Scientist: The target is the bacterial System killer suppression protein: MDINFATQKLTKIFNSEKLLRKEYGSENVRIIIRRMMVLRAAPTLEDVSHRPPERRHELKRARKGKFTVDLKQPYRLIFKPNHKPLPKKDDGGIDIKRVTAITILGVEDYH

The starting antibody Fv, numbered sequentially along each chain, is: VH: QVQLQHSGGGLEQPGGSLRISCAASGFTFDGNQYSWVRQAPGKGLQWVSTIYILFLPIHYADSVRGRFTVSRDTSKNMVYLQMNSLRVEDTALYYCVKSHDYLDFWGQGTLVTVSS VL: DIQMTQSPATLSVSPGETVTLSCRASQSVEDDVAWYRHKAGQAPMILVSGGYTRASGAPARFSGSGYGTEFTLTITSLQSEDFAVYYCLQDHSHSKTFGQGTKVEVK

Here is the predicted structure of the unmutated complex.
């Protein structure tokens, strides 16, 4: 999928292994790089596994429309579809089969 | 030691196309971006585009979006700027810049002249 | 785009003087500002990054300050190579923007 970043700061950090390591620590860097490579190689968001190790899922309530993949627990990589308009199924949900571009929002701790 | 070698500048007509390039040497994989910056005669510095190395997001100045394309050959440590639909206002000295963060390492530039 | 406005446009000074150059952003750019010296016939040289961090290889006479919208570059004891054009840059947004430049010339 095509990958962009919410801020210039995220763009700089995620595109430098050195800055990723400084920001997130050595173990998370390796996992972040693997997840980013999976996201970039996947043709659509559907092709990103909902099973371990990625465990791709959509967030709920106020955060509906945002997605995560797992990093080292309790951390997750958060992103959203980058389409206008958003591809929708007949039920109004996001059609992940047609999501081909995403925006990385950052790394979050889900406690 | 970082060196950026420019090539491909010259004279072109309005509406024409030109590709300029930059070869990087003395680097390991330690920079996160290449940028193009230009300076028109008697004018200041203007950022043109940036390509990031790891996950390849590309950003363009509005004045060149849709006309210019930046690309990279990682096996040759080359960065390219394909300039299409050239205009007289694209006349400038074009700098290749390799960076860790800000615009750190500058080449000496190549001149692009667009005139009829 | 975020606009960067430099002042003064031109500064006439003697060697050995201390000067302060100003740069103002149209909106907060936090500390995402760098300063450059551009001598005629040469590539620009980075002097300061992150608002205040002197770049590797930049002379100790250069210091930066600022946060948010207002930034300064101070040059103590001007040398002959310091008579040049100076640019500030914001790198806070995806579209990088230079100021219009300040020319420092010999009096």
């Amino acid at each position: 999928m095509d990958i962009n970043f919410a801020t210039q700061k995220l763009t700089k950090i995620f595109n430098s292994e050195k800055l990723l390591r400084k920001e997130y620590g050595s173990e998370n860097v390796r996992i972040i790089i693997r997840r980013m490579m999976v996201l970039r190689a996947a043709p659509t968001l559907e092709d990103v596994s909902h099973r371990p190790p990625e465990r791709r899922h959509e967030l709920k309530r106020a955060r509906k429309g945002k997605f995560t993949v797992d990093l080292k627990q309790p951390y997750r990589l958060i992103f959203k579809p980058n389409h206008k308009p958003l591809p929708k199924k007949d039920d109004g949900g996001i059609d992940i089969k047609r999501v081909t571009a995403i925006t990385i929002l950052g790394v979050e701790d889900y406690h | 030691q970082v060196q950026l070698q420019h090539s491909g500048g010259g004279l072109e007509q309005p509406g024409g196309s030109l590709r300029i390039s930059c070869a990087a040497s003395g680097f390991t994989f330690d920079g996160n971006q290449y940028s193009w910056v230009r300076q028109a005669p008697g004018k200041g510095l203007q950022w043109v585009s940036t390509i990031y190395i790891l996950f390849l997001p590309i950003h363009y100045a509005d004045s060149v979006r849709g006309r210019f394309t930046v690309s990279r050959d990682t096996s040759k440590n080359m960065v390219y700027l394909q300039m299409n639909s050239l205009r007289v206002e694209d006349t400038a000295l074009y700098y290749c810049v390799k960076s860790h963060d800000y615009l750190d390492f500058w080449g000496q530039g190549t001149l692009v002249t667009v005139s009829s | 785009d975020i606009q960067m406005t430099q002042s003064p446009a031109t500064l006439s000074v003697s060697p050995g003087e201390t000067v302060t150059l100003s740069c103002r952003a149209s909106q907060s750019v936090e500390d995402d500002v760098a300063w450059y010296r551009h001598k005629a016939g040469q590539a620009p040289m980075i002097l300061v990054s992150g608002g205040y961090t002197r770049a590797s290889g930049a002379p100790a006479r250069f210091s930066g300050s600022g946060y948010g919208t207002e930034f300064t570059l101070t040059i103590t004891s001007l040398q002959s190579e310091d008579f040049a054009v100076y640019y500030c840059l914001q790198d806070h947004s995806h579209s990088k923007t230079f100021g219009q430049g300040t020319k420092v010339e010999v009096k």

All structures and shifts in binding here are computed predictions, with no measurement to confirm them.

What does the first round, light-chain H92Y in CDR-L3, do?

Colleague: It ranks lower. The histidine only grazes target Q8, and the tyrosine variant has no reliable pose. So faint a contact doesn't explain the drop.

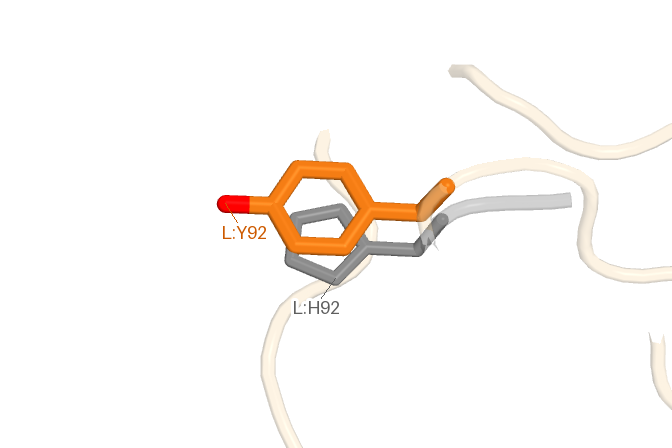
Light-chain H92Y, with no target residue near enough to draw; close-ups show old side chains gray, new ones orange and target residues blue. Throughout, dashed lines are the polar contacts of just the one model drawn; a bond that most other predictions lack is treated as absent in the text.

Scientist: And heavy-chain L54S in CDR-H2?

Colleague: That is predicted to be damaging. The leucine rests against target N15, while serine leaves the placement uncertain. A small polar group probably cannot cover the same surface.

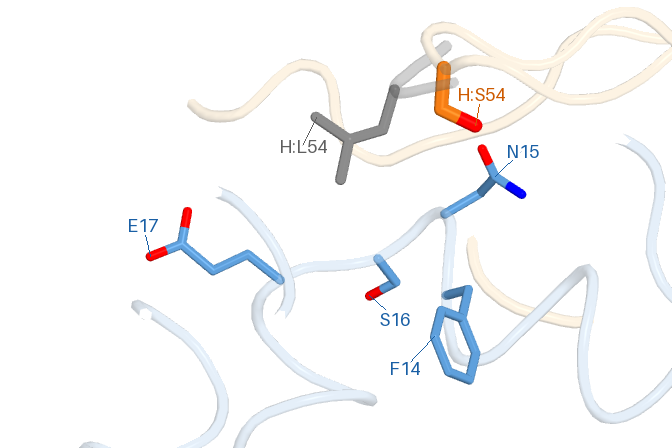
Heavy-chain L54S, overlaid on the parent pose, near target F14, N15, S16 and E17.

Scientist: What about light-chain D91W with S93T, both in CDR-L3?

Colleague: Together they are predicted to destabilize the complex. D91 hydrogen-bonds to target Q8 and forms a salt bridge with target K12, whereas S93 hardly reaches Q8. No clear pose emerges. Trading the charge for a bulky ring is the likelier cause, though neither change is isolated.

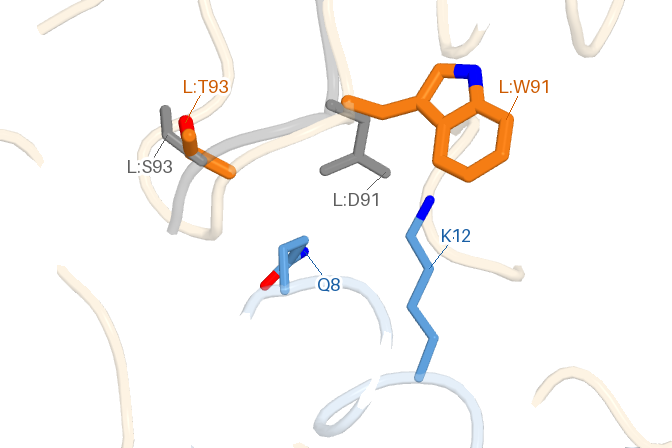
Light-chain D91W and S93T, overlaid on the parent pose, with target Q8 and K12.

Scientist: How does light-chain H94Y fare in that loop?

Colleague: It ranks below the parent sequence. On the target, H94 hydrogen-bonds to Q8 and the F5 backbone and lies against T7. The variant's pose is unresolved, perhaps because tyrosine is longer and lacks the ring nitrogens that make those bonds.

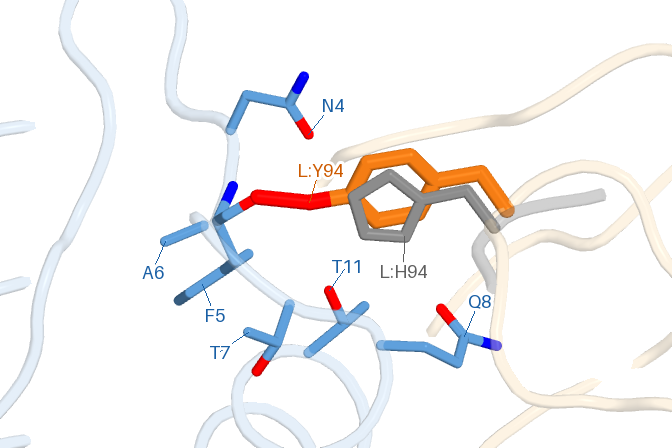
Light-chain H94Y beside target N4 through Q8 and T11.

Scientist: Back in CDR-H2, what happens with heavy-chain F55R?

Colleague: The prediction is that it destabilizes the complex. The phenylalanine sits on target F14, M36 and M37, with its backbone bonded to target N15. Arginine yields no dependable pose, and its charge plausibly suits that nonpolar patch poorly.

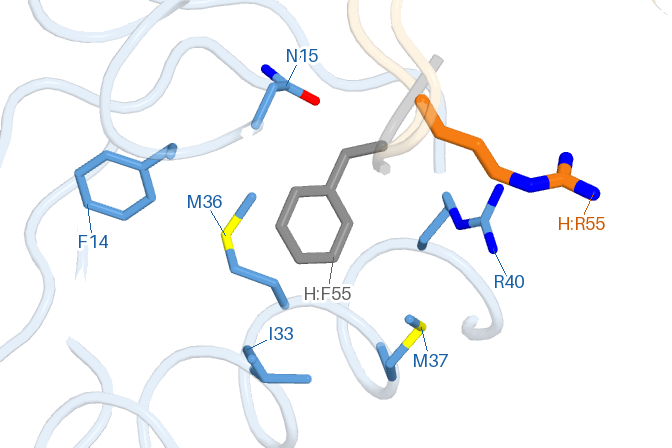
Heavy-chain F55R, overlaid on the parent pose, with target F14, N15, I33, M36, M37 and R40.

Scientist: And heavy-chain D101G in CDR-H3?

Colleague: This round ranks lower. D101 lies against target K12 and pairs with its positive charge. Glycine can supply neither side-chain interaction, which may be why the variant cannot be placed reliably.

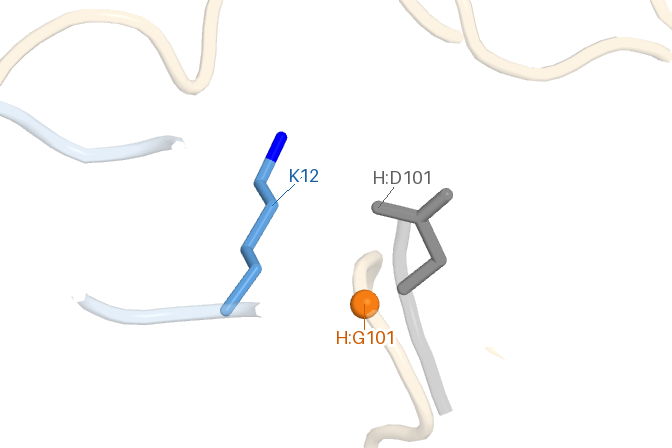
Heavy-chain D101G with target K12.

Scientist: Suppose heavy-chain Y52F, in CDR-H2, comes with light-chain D91E?

Colleague: The pair is predicted to be damaging. Y52 hydrogen-bonds to target Q8 and leans on target T11 and N15. Phenylalanine drops its hydroxyl, while glutamate keeps the charge facing target K12 but extends its reach. With the pose uncertain, either change could be responsible.

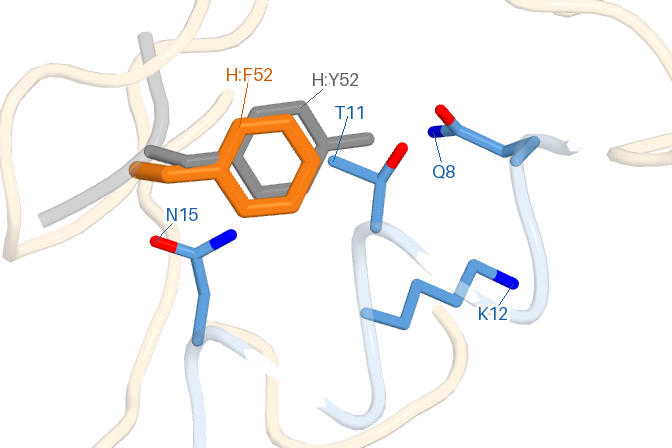
Heavy-chain Y52F with target Q8, T11, K12 and N15.

Scientist: What about heavy-chain Y52F with heavy-chain F55W?

Colleague: That ranks higher and becomes the parent sequence. W55 keeps the old contacts, spreads onto target F5, N15 and I33, and hydrogen-bonds to the target F14 backbone. F52 gives up the bond to target Q8 but lies along T11, K12 and N15, while light-chain D91 stops packing against K12.

Tryptophan's broader ring and NH donor seem well suited here, though the credit belongs to the pair. The result also hints that D91E was the trouble in the previous round.

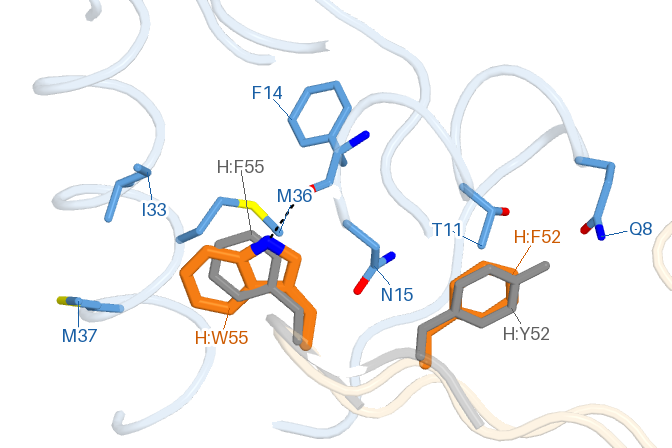
Heavy-chain F55W and Y52F with target Q8, T11, F14, N15, I33, M36 and M37.

Scientist: How does heavy-chain D30E in CDR-H1 compare with that parent sequence?

Colleague: It ranks far lower. D30 has no consistent target contact at this stage, yet the glutamate variant lacks a credible pose. The contacts offer no explanation.

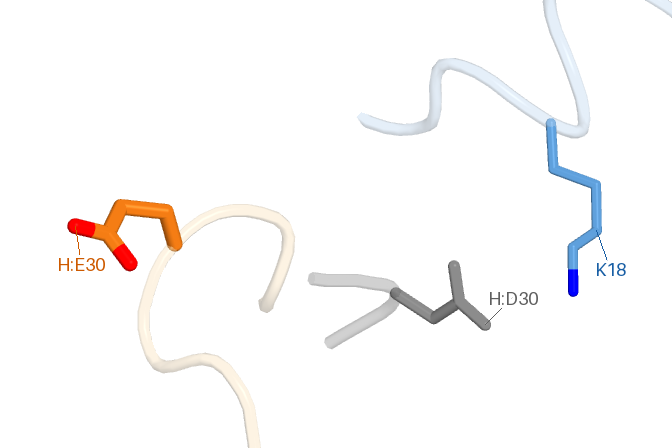
Heavy-chain D30E, overlaid on the parent pose, near target K18.

Scientist: And heavy-chain H59L in CDR-H2, together with light-chain S93N?

Colleague: They are predicted to destabilize the complex strongly. H59 hydrogen-bonds to target N4, which a leucine side chain cannot do, and S93 only brushes target Q8. The pose becomes unclear, and the two effects cannot be separated.

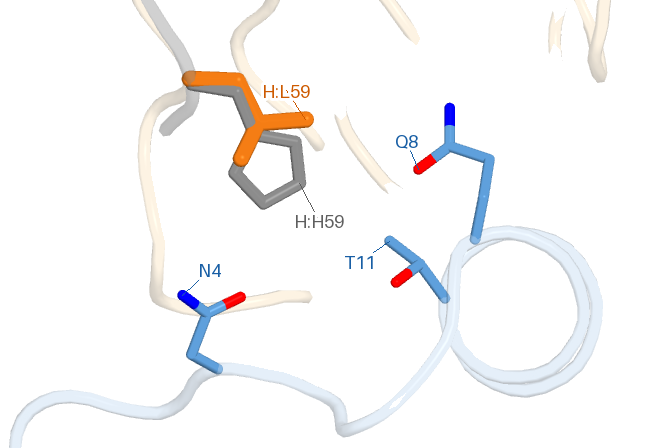
Heavy-chain H59L, overlaid on the parent pose, with target N4, Q8 and T11.

Scientist: What does heavy-chain F52L do?

Colleague: It is predicted to be very damaging. The ring covers target T11, K12 and N15, and leucine gives no settled pose. Being hydrophobic is apparently not enough, so the flat aromatic face may matter.

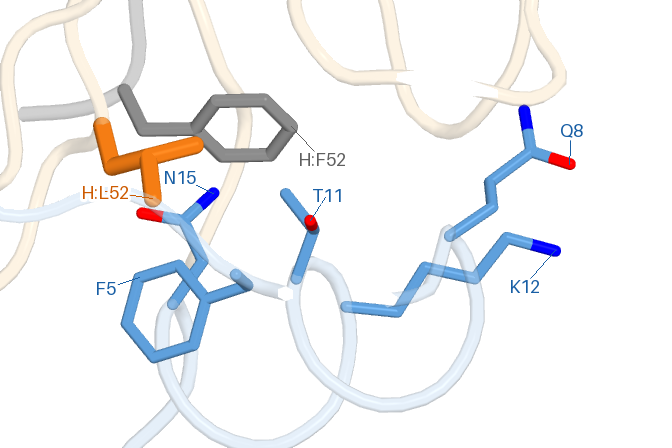
Heavy-chain F52L with target F5, Q8, T11, K12 and N15.

Scientist: And heavy-chain L54F?

Colleague: That ranks far below the parent sequence. Leucine's fit against target N15 gives way to an undetermined pose. Since serine also ranks lower, this spot seems to prefer a medium-sized aliphatic side chain.

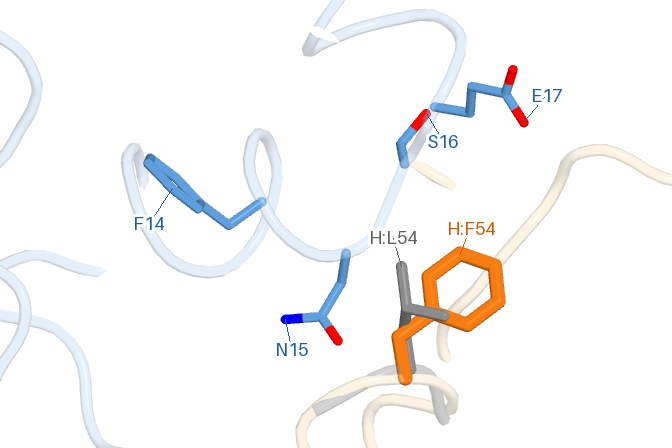
Heavy-chain L54F near target F14, N15, S16 and E17.

Scientist: What comes of light-chain S93T with H94L?

Colleague: The combination is predicted to be severely destabilizing, and it has no trustworthy pose. S93 is peripheral, but leucine cannot reproduce the hydrogen bonds from H94 to target Q8 and the F5 backbone. That loss is the natural suspect, although S93T may contribute.

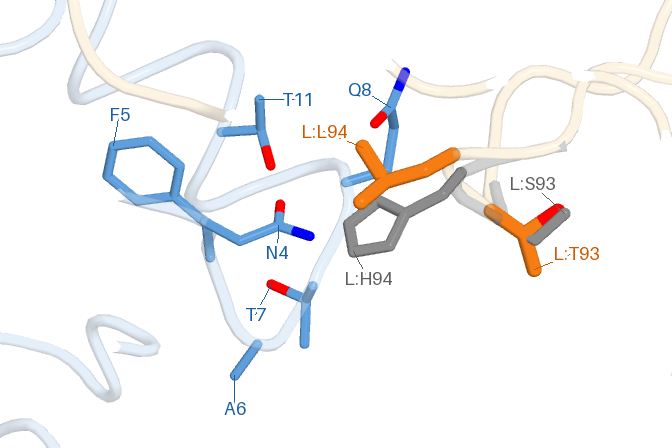
Light-chain H94L and S93T, overlaid on the parent pose, with target N4 through Q8 and T11.

Scientist: How about heavy-chain F52V?

Colleague: It ranks much lower, with the placement in doubt. Valine is probably too short to span target T11, K12 and N15 as phenylalanine does. Together with the leucine result, that argues for a ring.

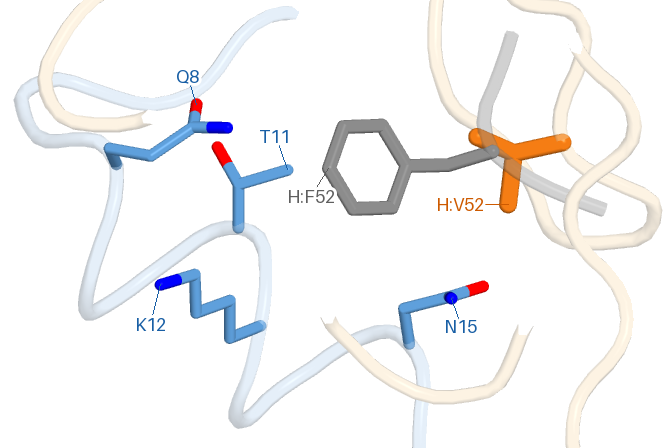
Heavy-chain F52V with target Q8, T11, K12 and N15.

Scientist: And heavy-chain F29G in CDR-H1?

Colleague: This is predicted to be highly advantageous, and it is carried into the parent sequence. Neither residue touches the target consistently, so the differences appear elsewhere. Heavy-chain N32 gains a hydrogen bond to the target K12 backbone, the heavy-chain L54 backbone bonds to target N15, and light-chain E30 gains a salt bridge to target K9. Heavy-chain H59 loses its bond to target N4.

Glycine may let the loop settle differently, but that is an inference.

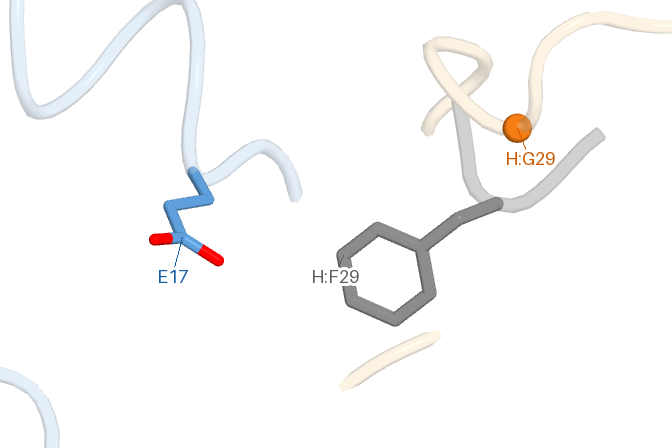
Heavy-chain F29G near target E17.

Scientist: From there, what does light-chain H94T do?

Colleague: It ranks far lower. Threonine merely skims target Q8, giving up histidine's hydrogen bonds and its contact with target T7. Light-chain D31 and D32 also lose their salt bridges to target K9, although heavy-chain W55 reaches target R40. Threonine is polar but probably too short, so this position seems to need histidine's shape as well as its bonding groups.

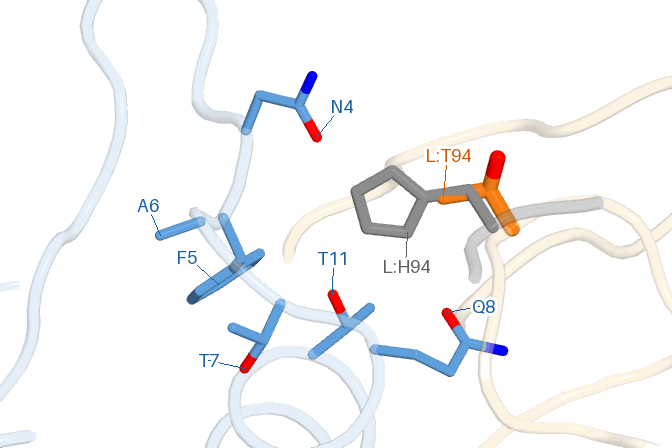
Light-chain H94T beside target N4 through Q8 and T11.

Scientist: And heavy-chain L56N in CDR-H2?

Colleague: It is predicted to stabilize the complex and is kept. Both side chains only brush target N15 and R40, while neighbouring heavy-chain W55 now packs against R40. A polar residue may suit this edge, but the contacts explain little, since W55 also reaches R40 in the H94T variant.

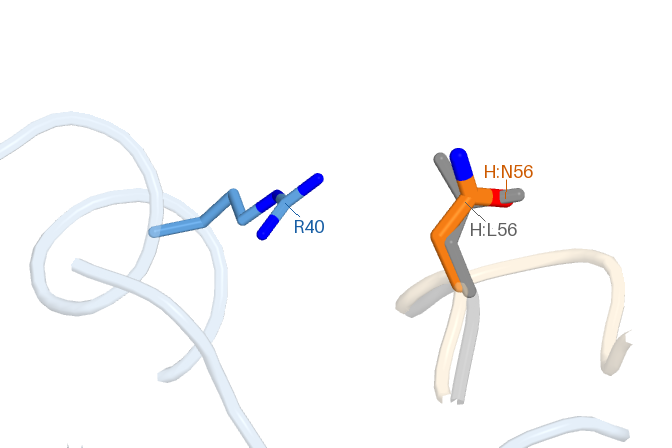
Heavy-chain L56N with target R40.

Scientist: Which design is best overall?

Colleague: The one carrying heavy-chain F29G, Y52F, F55W and L56N, with the light chain unchanged. It ranks far higher than the start, and its interface is modelled with confidence: VH: QVQLQHSGGGLEQPGGSLRISCAASGFTGDGNQYSWVRQAPGKGLQWVSTIFILWNPIHYADSVRGRFTVSRDTSKNMVYLQMNSLRVEDTALYYCVKSHDYLDFWGQGTLVTVSS VL: DIQMTQSPATLSVSPGETVTLSCRASQSVEDDVAWYRHKAGQAPMILVSGGYTRASGAPARFSGSGYGTEFTLTITSLQSEDFAVYYCLQDHSHSKTFGQGTKVEVK

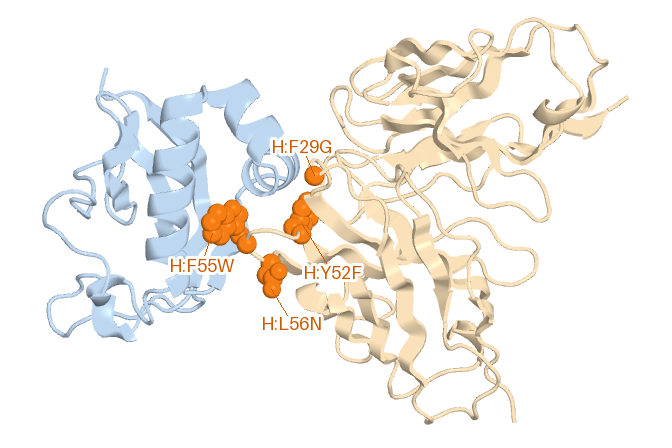
The final complex, target pale blue and binder pale orange, with side chains that differ from the start as orange spheres.

Scientist: So what does this target want from a binder?

Colleague: The predictions favor a large aromatic at heavy-chain 55, where tryptophan covers target F5, F14, I33, M36 and M37 and bonds to the F14 backbone. Beside it, they favor an aromatic ring at heavy-chain 52 along target T11, K12 and N15, and leucine at heavy-chain 54 against N15.

Around that core, acidic residues meet the target's lysines. Heavy-chain D101 and light-chain D91 pair with K12, light-chain E30 and D32 with K9, and heavy-chain D30, in the final model, with K18. Light-chain 94 does best as histidine, bonding to target Q8 and the F5 backbone. Glycine at heavy-chain 29 and asparagine at heavy-chain 56 are favored despite little direct contact.

The predictions argue against arginine on the nonpolar patch, smaller aliphatic residues at heavy-chain 52, resizing heavy-chain L54 and replacing light-chain H94. They also disfavor removing or lengthening the aspartates tried, though light-chain D91 only ever changes alongside another residue.